Nanobody substitutions against ribosomal protein uS15c

The starting nanobody covered a mostly helical surface of small ribosomal subunit protein uS15c from Mamiellales, where charged side chains lay among hydrophobic ones. All structures and outcomes here were computed, and none was tested experimentally.

Target: MTRPNLDDESIQMFKTGPNDTGSSSLQIALLTKRIESLTEHLLVNKKDYACQRGLRILLGQRSRLMKYLMKKDRAEYERVMDGLNLRIKSA

Starting binder: EVQLVESGGGLVEAGGSLRLSCVASGLTGPISALAWFRQVPGQEREFVSHISFFGDRTYYADSVKGRFTISRDNAKNAMYLQMNELKPDDTAVYYCAARDIFSTDVSADGLFDFWGQGTQVTVSS

Co-folded model of the target and the binder:
């Protein structure tokens, strides 16, 4: 399984500034791309237990970073969550 | 509460096309994964298609590859499934499904936490 490249255009919006190479926000985005890739694999390869274990590890890593960010910078946490998700405001 | 609402189903002749939509509402947290499934009564739900958050990666079950196209519009919190060259074997209730970003379940049956009520697609000869 390949880690996403830090220069990947799809993750640039999560950088906290032009020089960001390792912020919690960026790492959450990188983990999310890896998680999606493993999830896609498991939808077809349901018995790939090594992949299931890898996915579980990545989910735990992202969860810890998200909890950390929420405590340290609530506004940035919300920016990252909006960028990661489908959102519809109630009418 | 998170609600996923499917629409666009109906009756269509073999060889025809339909476009399904899934719109999410009531979100209180992020939804990390979106997929389409289908189910014929008395059978297990079958994976149809998945699209990544960024829309740069798509996946299709072999039975629909080349005929179905998944897409998403994050500004509208919507996911779409364009179904072309429909066959009687495509007849099913189609569900959209989403994964809670905080979910830790990695089993095939537990990958998705939220499900819509389904939309019927019927393909006649």
């Amino acid at each position: 399984m390949t880690r996403p490249n830090l220069d990947d255009e799809s993750i640039q919006m999560f950088k906290t500034g032009p020089n960001d190479t390792g912020s919690s926000s960026l790492q959450i985005a990188l983990l999310t791309k890896r998680i999606e890739s493993l999830t896609e694999h498991l939808l077809v390869n349901k018995k790939d237990y090594a992949c299931q274990r890898g996915l579980r590890i990545l989910l735990g890593q992202r969860s810890r970073l998200m909890k950390y960010l929420m405590k340290k910078d609530r506004a940035e946490y919300e920016r990252v969550m909006d960028g990661l998700n489908l959102r519809i405001k109630s009418a | 509460e998170v609600q996923l609402v499917e629409s666009g189903g109906g009756l269509v002749e073999a060889g025809g096309s339909l476009r399904l939509s899934c719109v999410a509402s009531g979100l209180t947290g992020p939804i990390s994964a979106l997929a389409w499934f289908r189910q014929v009564p008395g059978q297990e739900r079958e994976f149809v298609s998945h699209i990544s958050f960024f829309g740069d990666r798509t996946y299709y079950a072999d039975s629909v590859k080349g005929r179905f196209t998944i897409s998403r519009d994050n500004a509208k919190n919507a996911m779409y499934l364009q179904m072309n060259e429909l066959k009687p074997d495509d007849t099913a209730v189609y569900y959209c499904a989403a994964r809670d970003i905080f979910s830790t379940d990695v089993s095939a049956d537990g990958l998705f936490d939220f499900w819509g009520q389904g939309t019927q697609v019927t393909v006649s000869s």

Numbering ran sequentially along each chain, without an antibody scheme. Substitutions were always in the binder, and each round was compared with the baseline, the best design so far.

Round 1 made R57→Y in CDR2, where arginine formed a salt bridge with target E40 but sat near the like-charged K33. The predicted interaction matched the baseline's, and the substitution was dropped. Tyrosine touched target T2 instead; losing both an attraction and a repulsion may have evened out.

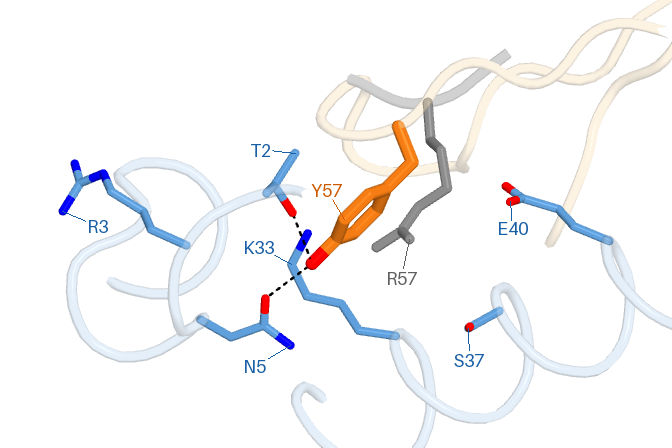
R57→Y near target T2, K33 and E40, with the old side chain gray, the new one orange and target residues blue. Throughout, dashed lines are the polar contacts of just the one model drawn; some don't hold up in repeat predictions, and the text doesn't count them.

Round 2 made D105→G at a CDR3 residue without steady contact. Predicted affinity rose, and this became the baseline. Glycine only grazed target L55 and L59, so the gain may have come from loop flexibility or removing a charge near those leucines.

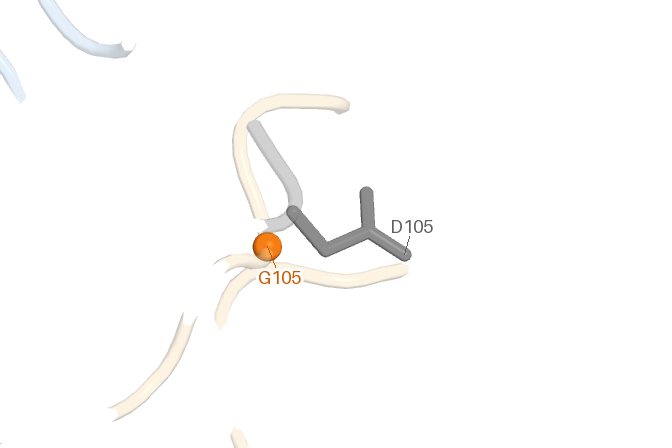
D105→G, with no target residue close enough to draw.

Round 3 combined D56→S, at a CDR2 residue by then without steady contact, and I101→L in CDR3, where isoleucine lay against target R62 and L84. The pair was predicted to help binding and was kept. Leucine retained a backbone hydrogen bond to R62 and reached target M66, M81 and L86, plausibly fitting that hydrophobic patch better, although serine's share was not isolated.

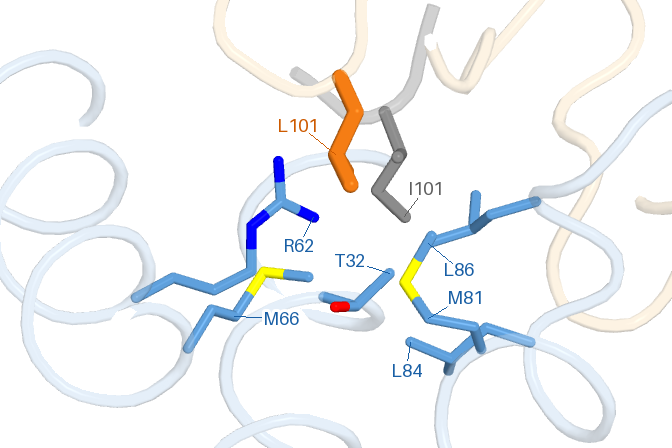
I101→L among target R62, M66, M81 and L86.

Round 4 made Y59→F in CDR2, where tyrosine rested on target E40 and V44. The modelled interaction was stronger, giving a new baseline. Phenylalanine added target L43, suggesting that the less polar ring suited this spot.

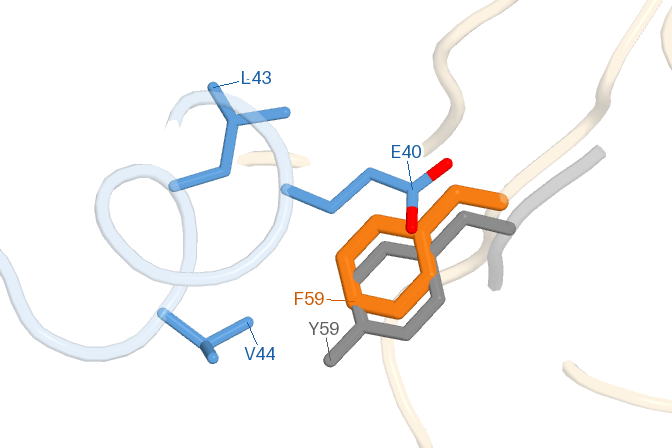
Y59→F beside target E40, L43 and V44.

Round 5 made S32→I in CDR1, where serine brushed target L86. Predicted affinity fell sharply, and the baseline stood. Isoleucine packed against L86, but binder F47 and R57 lost packing on target V44 and E40, as though the added bulk had displaced neighbouring surfaces.

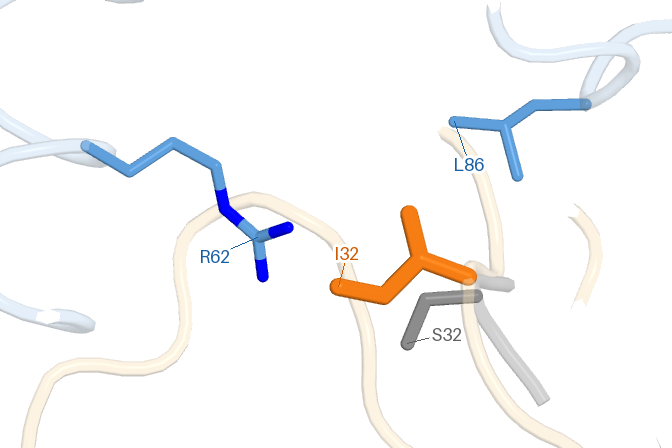
S32→I near target R62 and L86.

Round 6 combined F54→Y and T58→V in CDR2 with V106→H in CDR3. F54 had nestled among target residues including F14, T32 and L84, T58 had grazed target E40, and V106 had covered target Q52, L55 and R56. The set was detrimental to predicted binding and was discarded. Tyrosine hydrogen-bonded to target S10 but left F14, while the other two made no steady contact. Lost hydrophobic packing was a plausible cost.

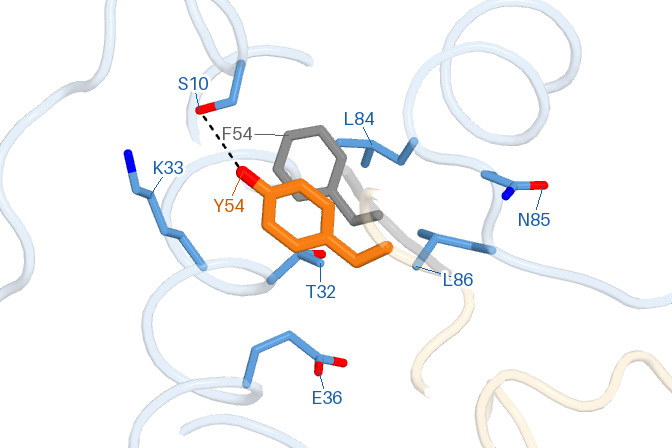
F54→Y near target S10, T32, K33 and L84.

Round 7 made L101→Y, replacing the leucine against target M66, M81 and L86. The computed interaction was about as strong as before, so leucine stayed. Tyrosine added hydrogen bonds to target T32 and R62, perhaps offset by loss of the salt bridge between binder E44 and target K46.

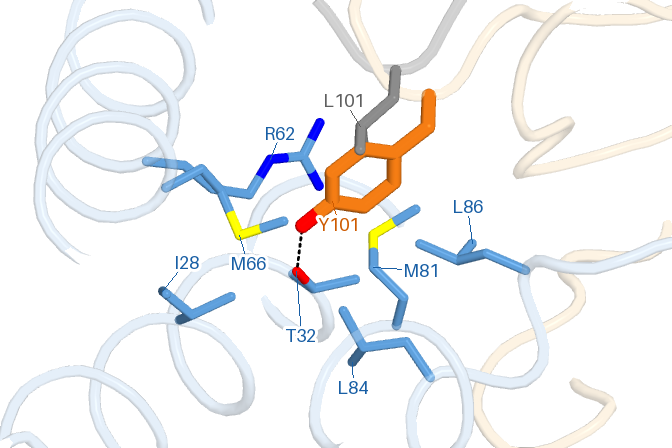
L101→Y among target T32, R62, M66 and L86.

Round 8 combined P30→G in CDR1 with F102→L and S107→T in CDR3. Proline had touched target M81, phenylalanine S63 and M66, and serine, lightly, Q52. Predicted affinity dropped, and none was kept. Leucine still met M66, but glycine and threonine contributed little, and binder L101 lost its backbone bond to target R62. Removing proline may have loosened CDR1.

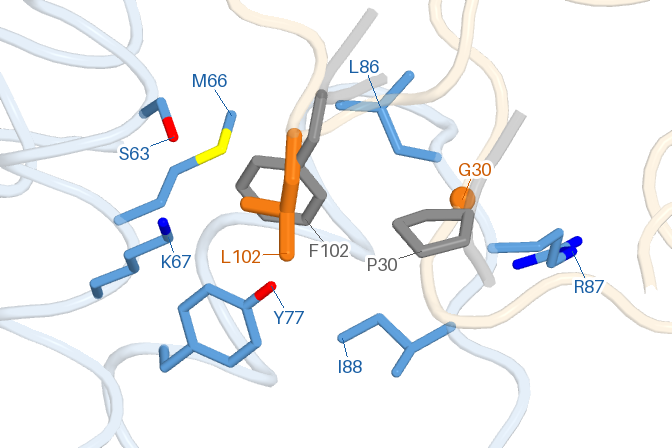
F102→L and P30→G near target S63, M66, R87 and I88.

Round 9 combined G55→L in CDR2, F59→Y and A108→Y in CDR3. Glycine had no steady contact, phenylalanine covered target E40, L43 and V44, and alanine touched target K46. The set benefited predicted binding and became the baseline. In a shifted pose, binder L55 lay across target K33, E36 and S37, and binder Y108 spanned target L43 and K46. This added packing probably outweighed reversing round 4.

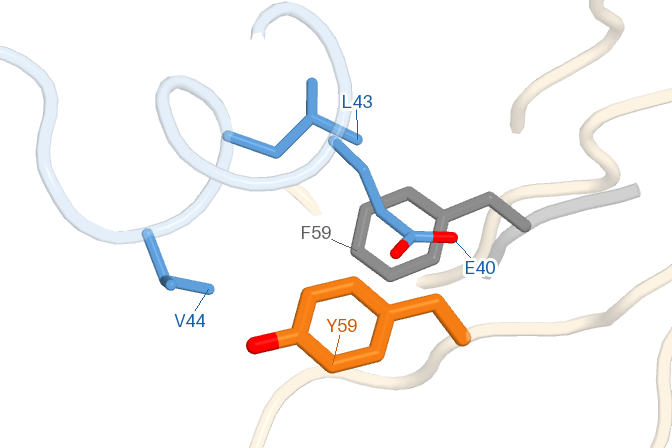
F59→Y beside target E40, L43 and V44.

Round 10 combined L55→N and Y108→V, replacing those newly packed side chains, with G110→E at a non-contacting CDR3 position. The modelled interaction was weaker, and the baseline held. The pose moved, asparagine only skimmed target S10, valine kept just K46, and glutamate found no partner. This supported the value of bulk at 55 and 108 without separating them.

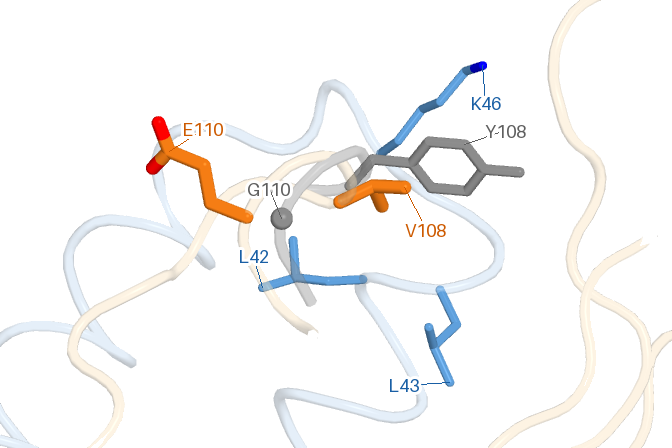
Y108→V and G110→E near target L42, L43 and K46.

Round 11 combined H50→Y in CDR2, F54→Y and L101→E. Histidine had touched target L43, phenylalanine a broad patch including T32, E36 and R87, and leucine L84 and I88. Predicted affinity fell steeply, and the set was dropped. The pose shifted, with binder Y50 adding target T39 and binder Y54 losing target R87. Glutamate formed a salt bridge with target R62, but placing charge beside hydrophobic residues may have cost more.

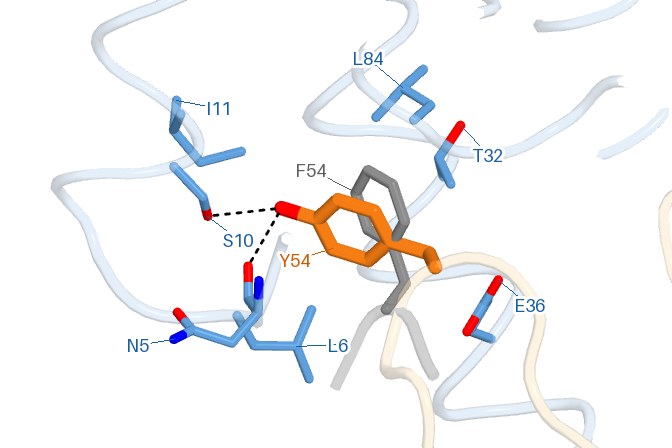
F54→Y near target S10, T32, E36 and L84.

Round 12 combined F102→Y, G105→Y and S107→N. Phenylalanine had contacted target R62, M66 and M81, while the other two barely reached the target. The trio was predicted to harm binding and was set aside. Binder Y102 hydrogen-bonded to target Y77 but gave up R62 and M81, and the others remained peripheral. CDR2 also lost bonds to target R87, possibly adding to the cost.

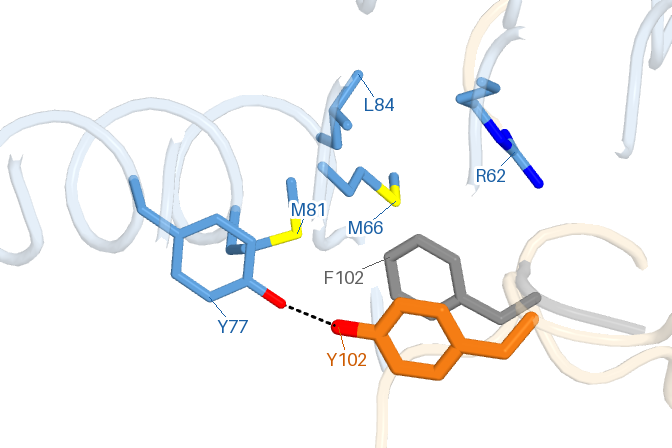
F102→Y near target R62, M66, Y77 and M81.

Round 13 combined S32→K, F54→H and L101→V. Serine had grazed target E36 and I88, while F54 and L101 held their patches around target T32 and L84. The computed interaction was far weaker, leaving the baseline unchanged. In an altered pose, lysine met target N85 and L86, valine packed only on L86, and histidine hardly touched E36. Crowding at 32 and lost packing at 54 were both plausible causes.

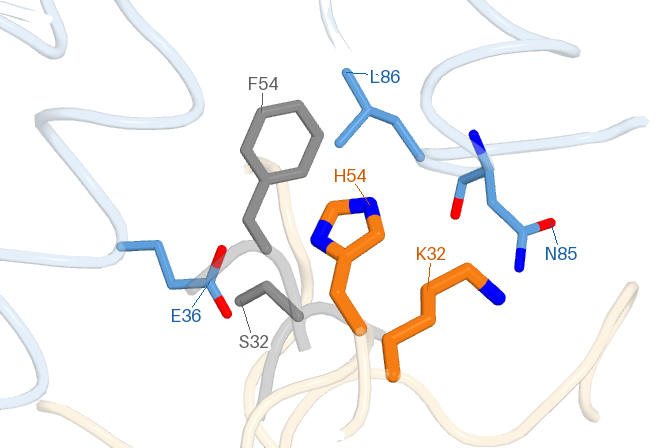
F54→H and S32→K near target E36, N85 and L86, with the old binder laid onto the new pose.

Round 14 combined L34→M, at a non-contacting CDR1 position, with F54→I and F102→L, replacing the rings against target T32 and M66 respectively. Predicted affinity increased, and all three were carried forward. Isoleucine packed on target T32, K33, E36 and I88 and kept the backbone bond to R87. Leucine retained only M66, and methionine stayed off the interface. The contacts did not clearly explain the gain.

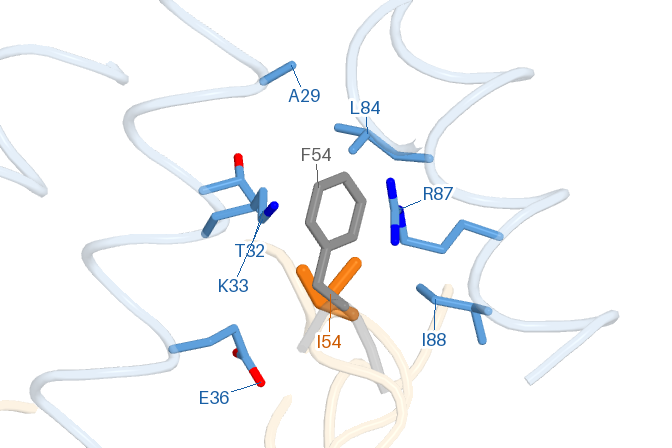
F54→I among target T32, K33, E36, R87 and I88.

Round 15 made R57→N, replacing the arginine paired with target E40. The change was about neutral for predicted binding and was not kept. Asparagine hydrogen-bonded to E40, again suggesting that the salt bridge was dispensable.

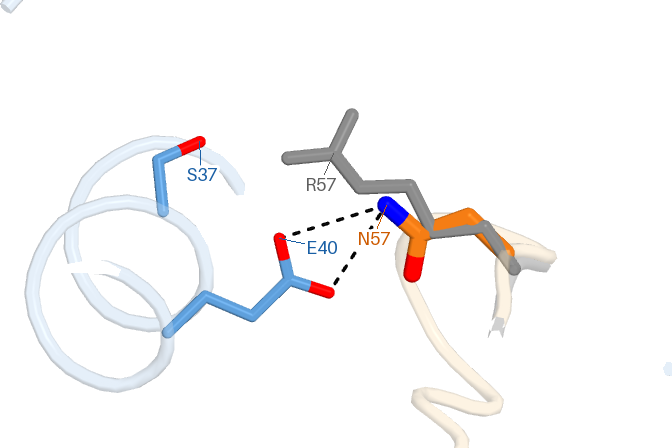
R57→N near target S37 and E40.

Round 16 combined S52→H in CDR2 with S107→H and L111→Y in CDR3. S52 had hydrogen-bonded to target E36, S107 had brushed target Q52, and L111 had rested on target T39 and L42. The modelled interaction was much weaker, and the set was discarded. Binder H52 kept E36, H107 reached T39 and L42, and Y111 kept only T39. The larger rings apparently forced a pose shift that broke the link from binder E44 to target K46.

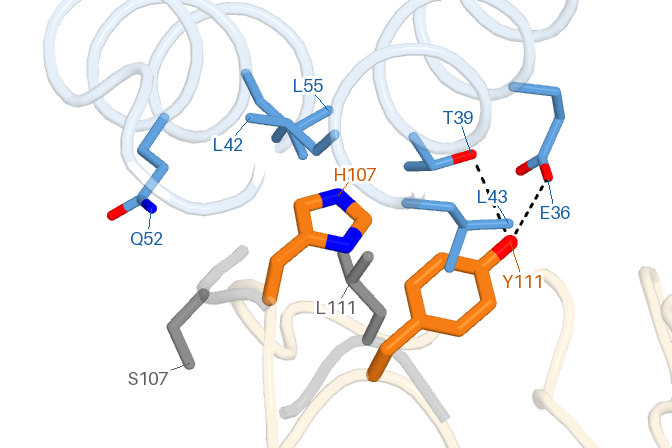
L111→Y and S107→H near target T39, L42 and L43.

Round 17 combined S56→T and L101→Y. Serine had skimmed target R87 and A91, and leucine had packed on L84 and I88. Predicted affinity declined, so neither stayed. Threonine made no steady contact, and tyrosine again bonded to target T32 and R62, but binder I54 lost its backbone bond to R87. Since tyrosine had been neutral earlier, threonine or the changed surroundings may have been responsible.

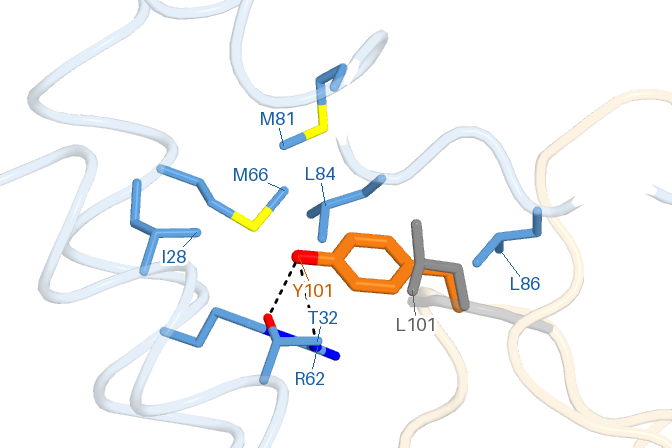
L101→Y among target T32, R62, M81 and L84.

Round 18 combined L55→R, L101→E and L102→R, replacing leucines against target K33 and E36, L84 and I88, and M66 respectively. The set was highly detrimental to predicted binding and was dropped. Binder R55 and E101 formed salt bridges with target E36 and R62, while R102 lost steady contact. The ion pairs apparently could not repay the lost hydrophobic burial.

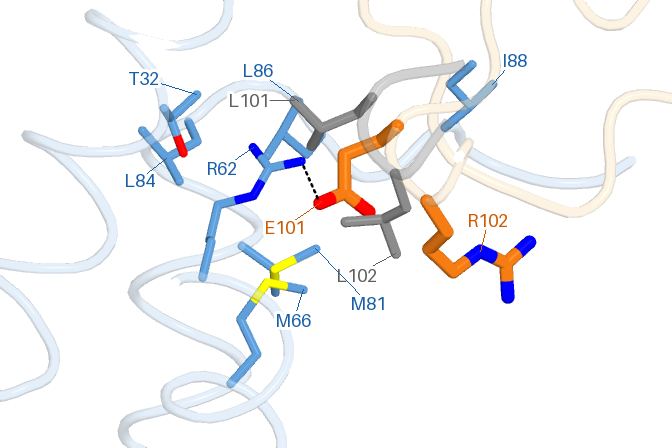
L101→E and L102→R near target R62, M66, L84 and I88.

The best design came from round 14 and carried L34→M, F54→I, G55→L, D56→S, I101→L, F102→L, D105→G and A108→Y. It was predicted to bind far better than the start, with a confidently modelled interface.

Final binder: EVQLVESGGGLVEAGGSLRLSCVASGLTGPISAMAWFRQVPGQEREFVSHISFILSRTYYADSVKGRFTISRDNAKNAMYLQMNELKPDDTAVYYCAARDLLSTGVSYDGLFDFWGQGTQVTVSS

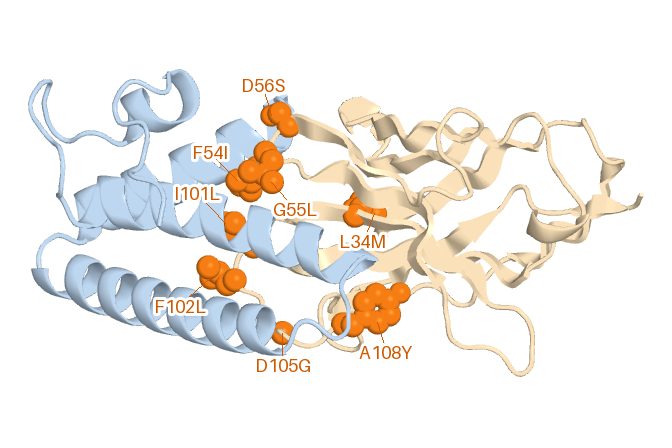
The final complex, with the target pale blue, the binder pale orange and side chains that differ from the start as orange spheres.

Overall, the predictions favored hydrophobic binder side chains at 54 and 55 against target T32, K33 and E36, leucines at 101 and 102 against target L84, I88 and M66, and valine at 106 against target L55. Aromatics at 59 and 108, with leucine at 111, covered the target's T39 to K46 stretch. Backbone bonds from binder 54 and 101 held target R87 and R62. Small residues suited binder 32 and 52, where serines bonded to target E36, and 105, while 57 tolerated variety. The predictions disfavored bulk at 32 and, on evidence from combined substitutions only, polar rings at 54, larger residues at 107, and charges replacing the packed leucines, even when salt bridges formed.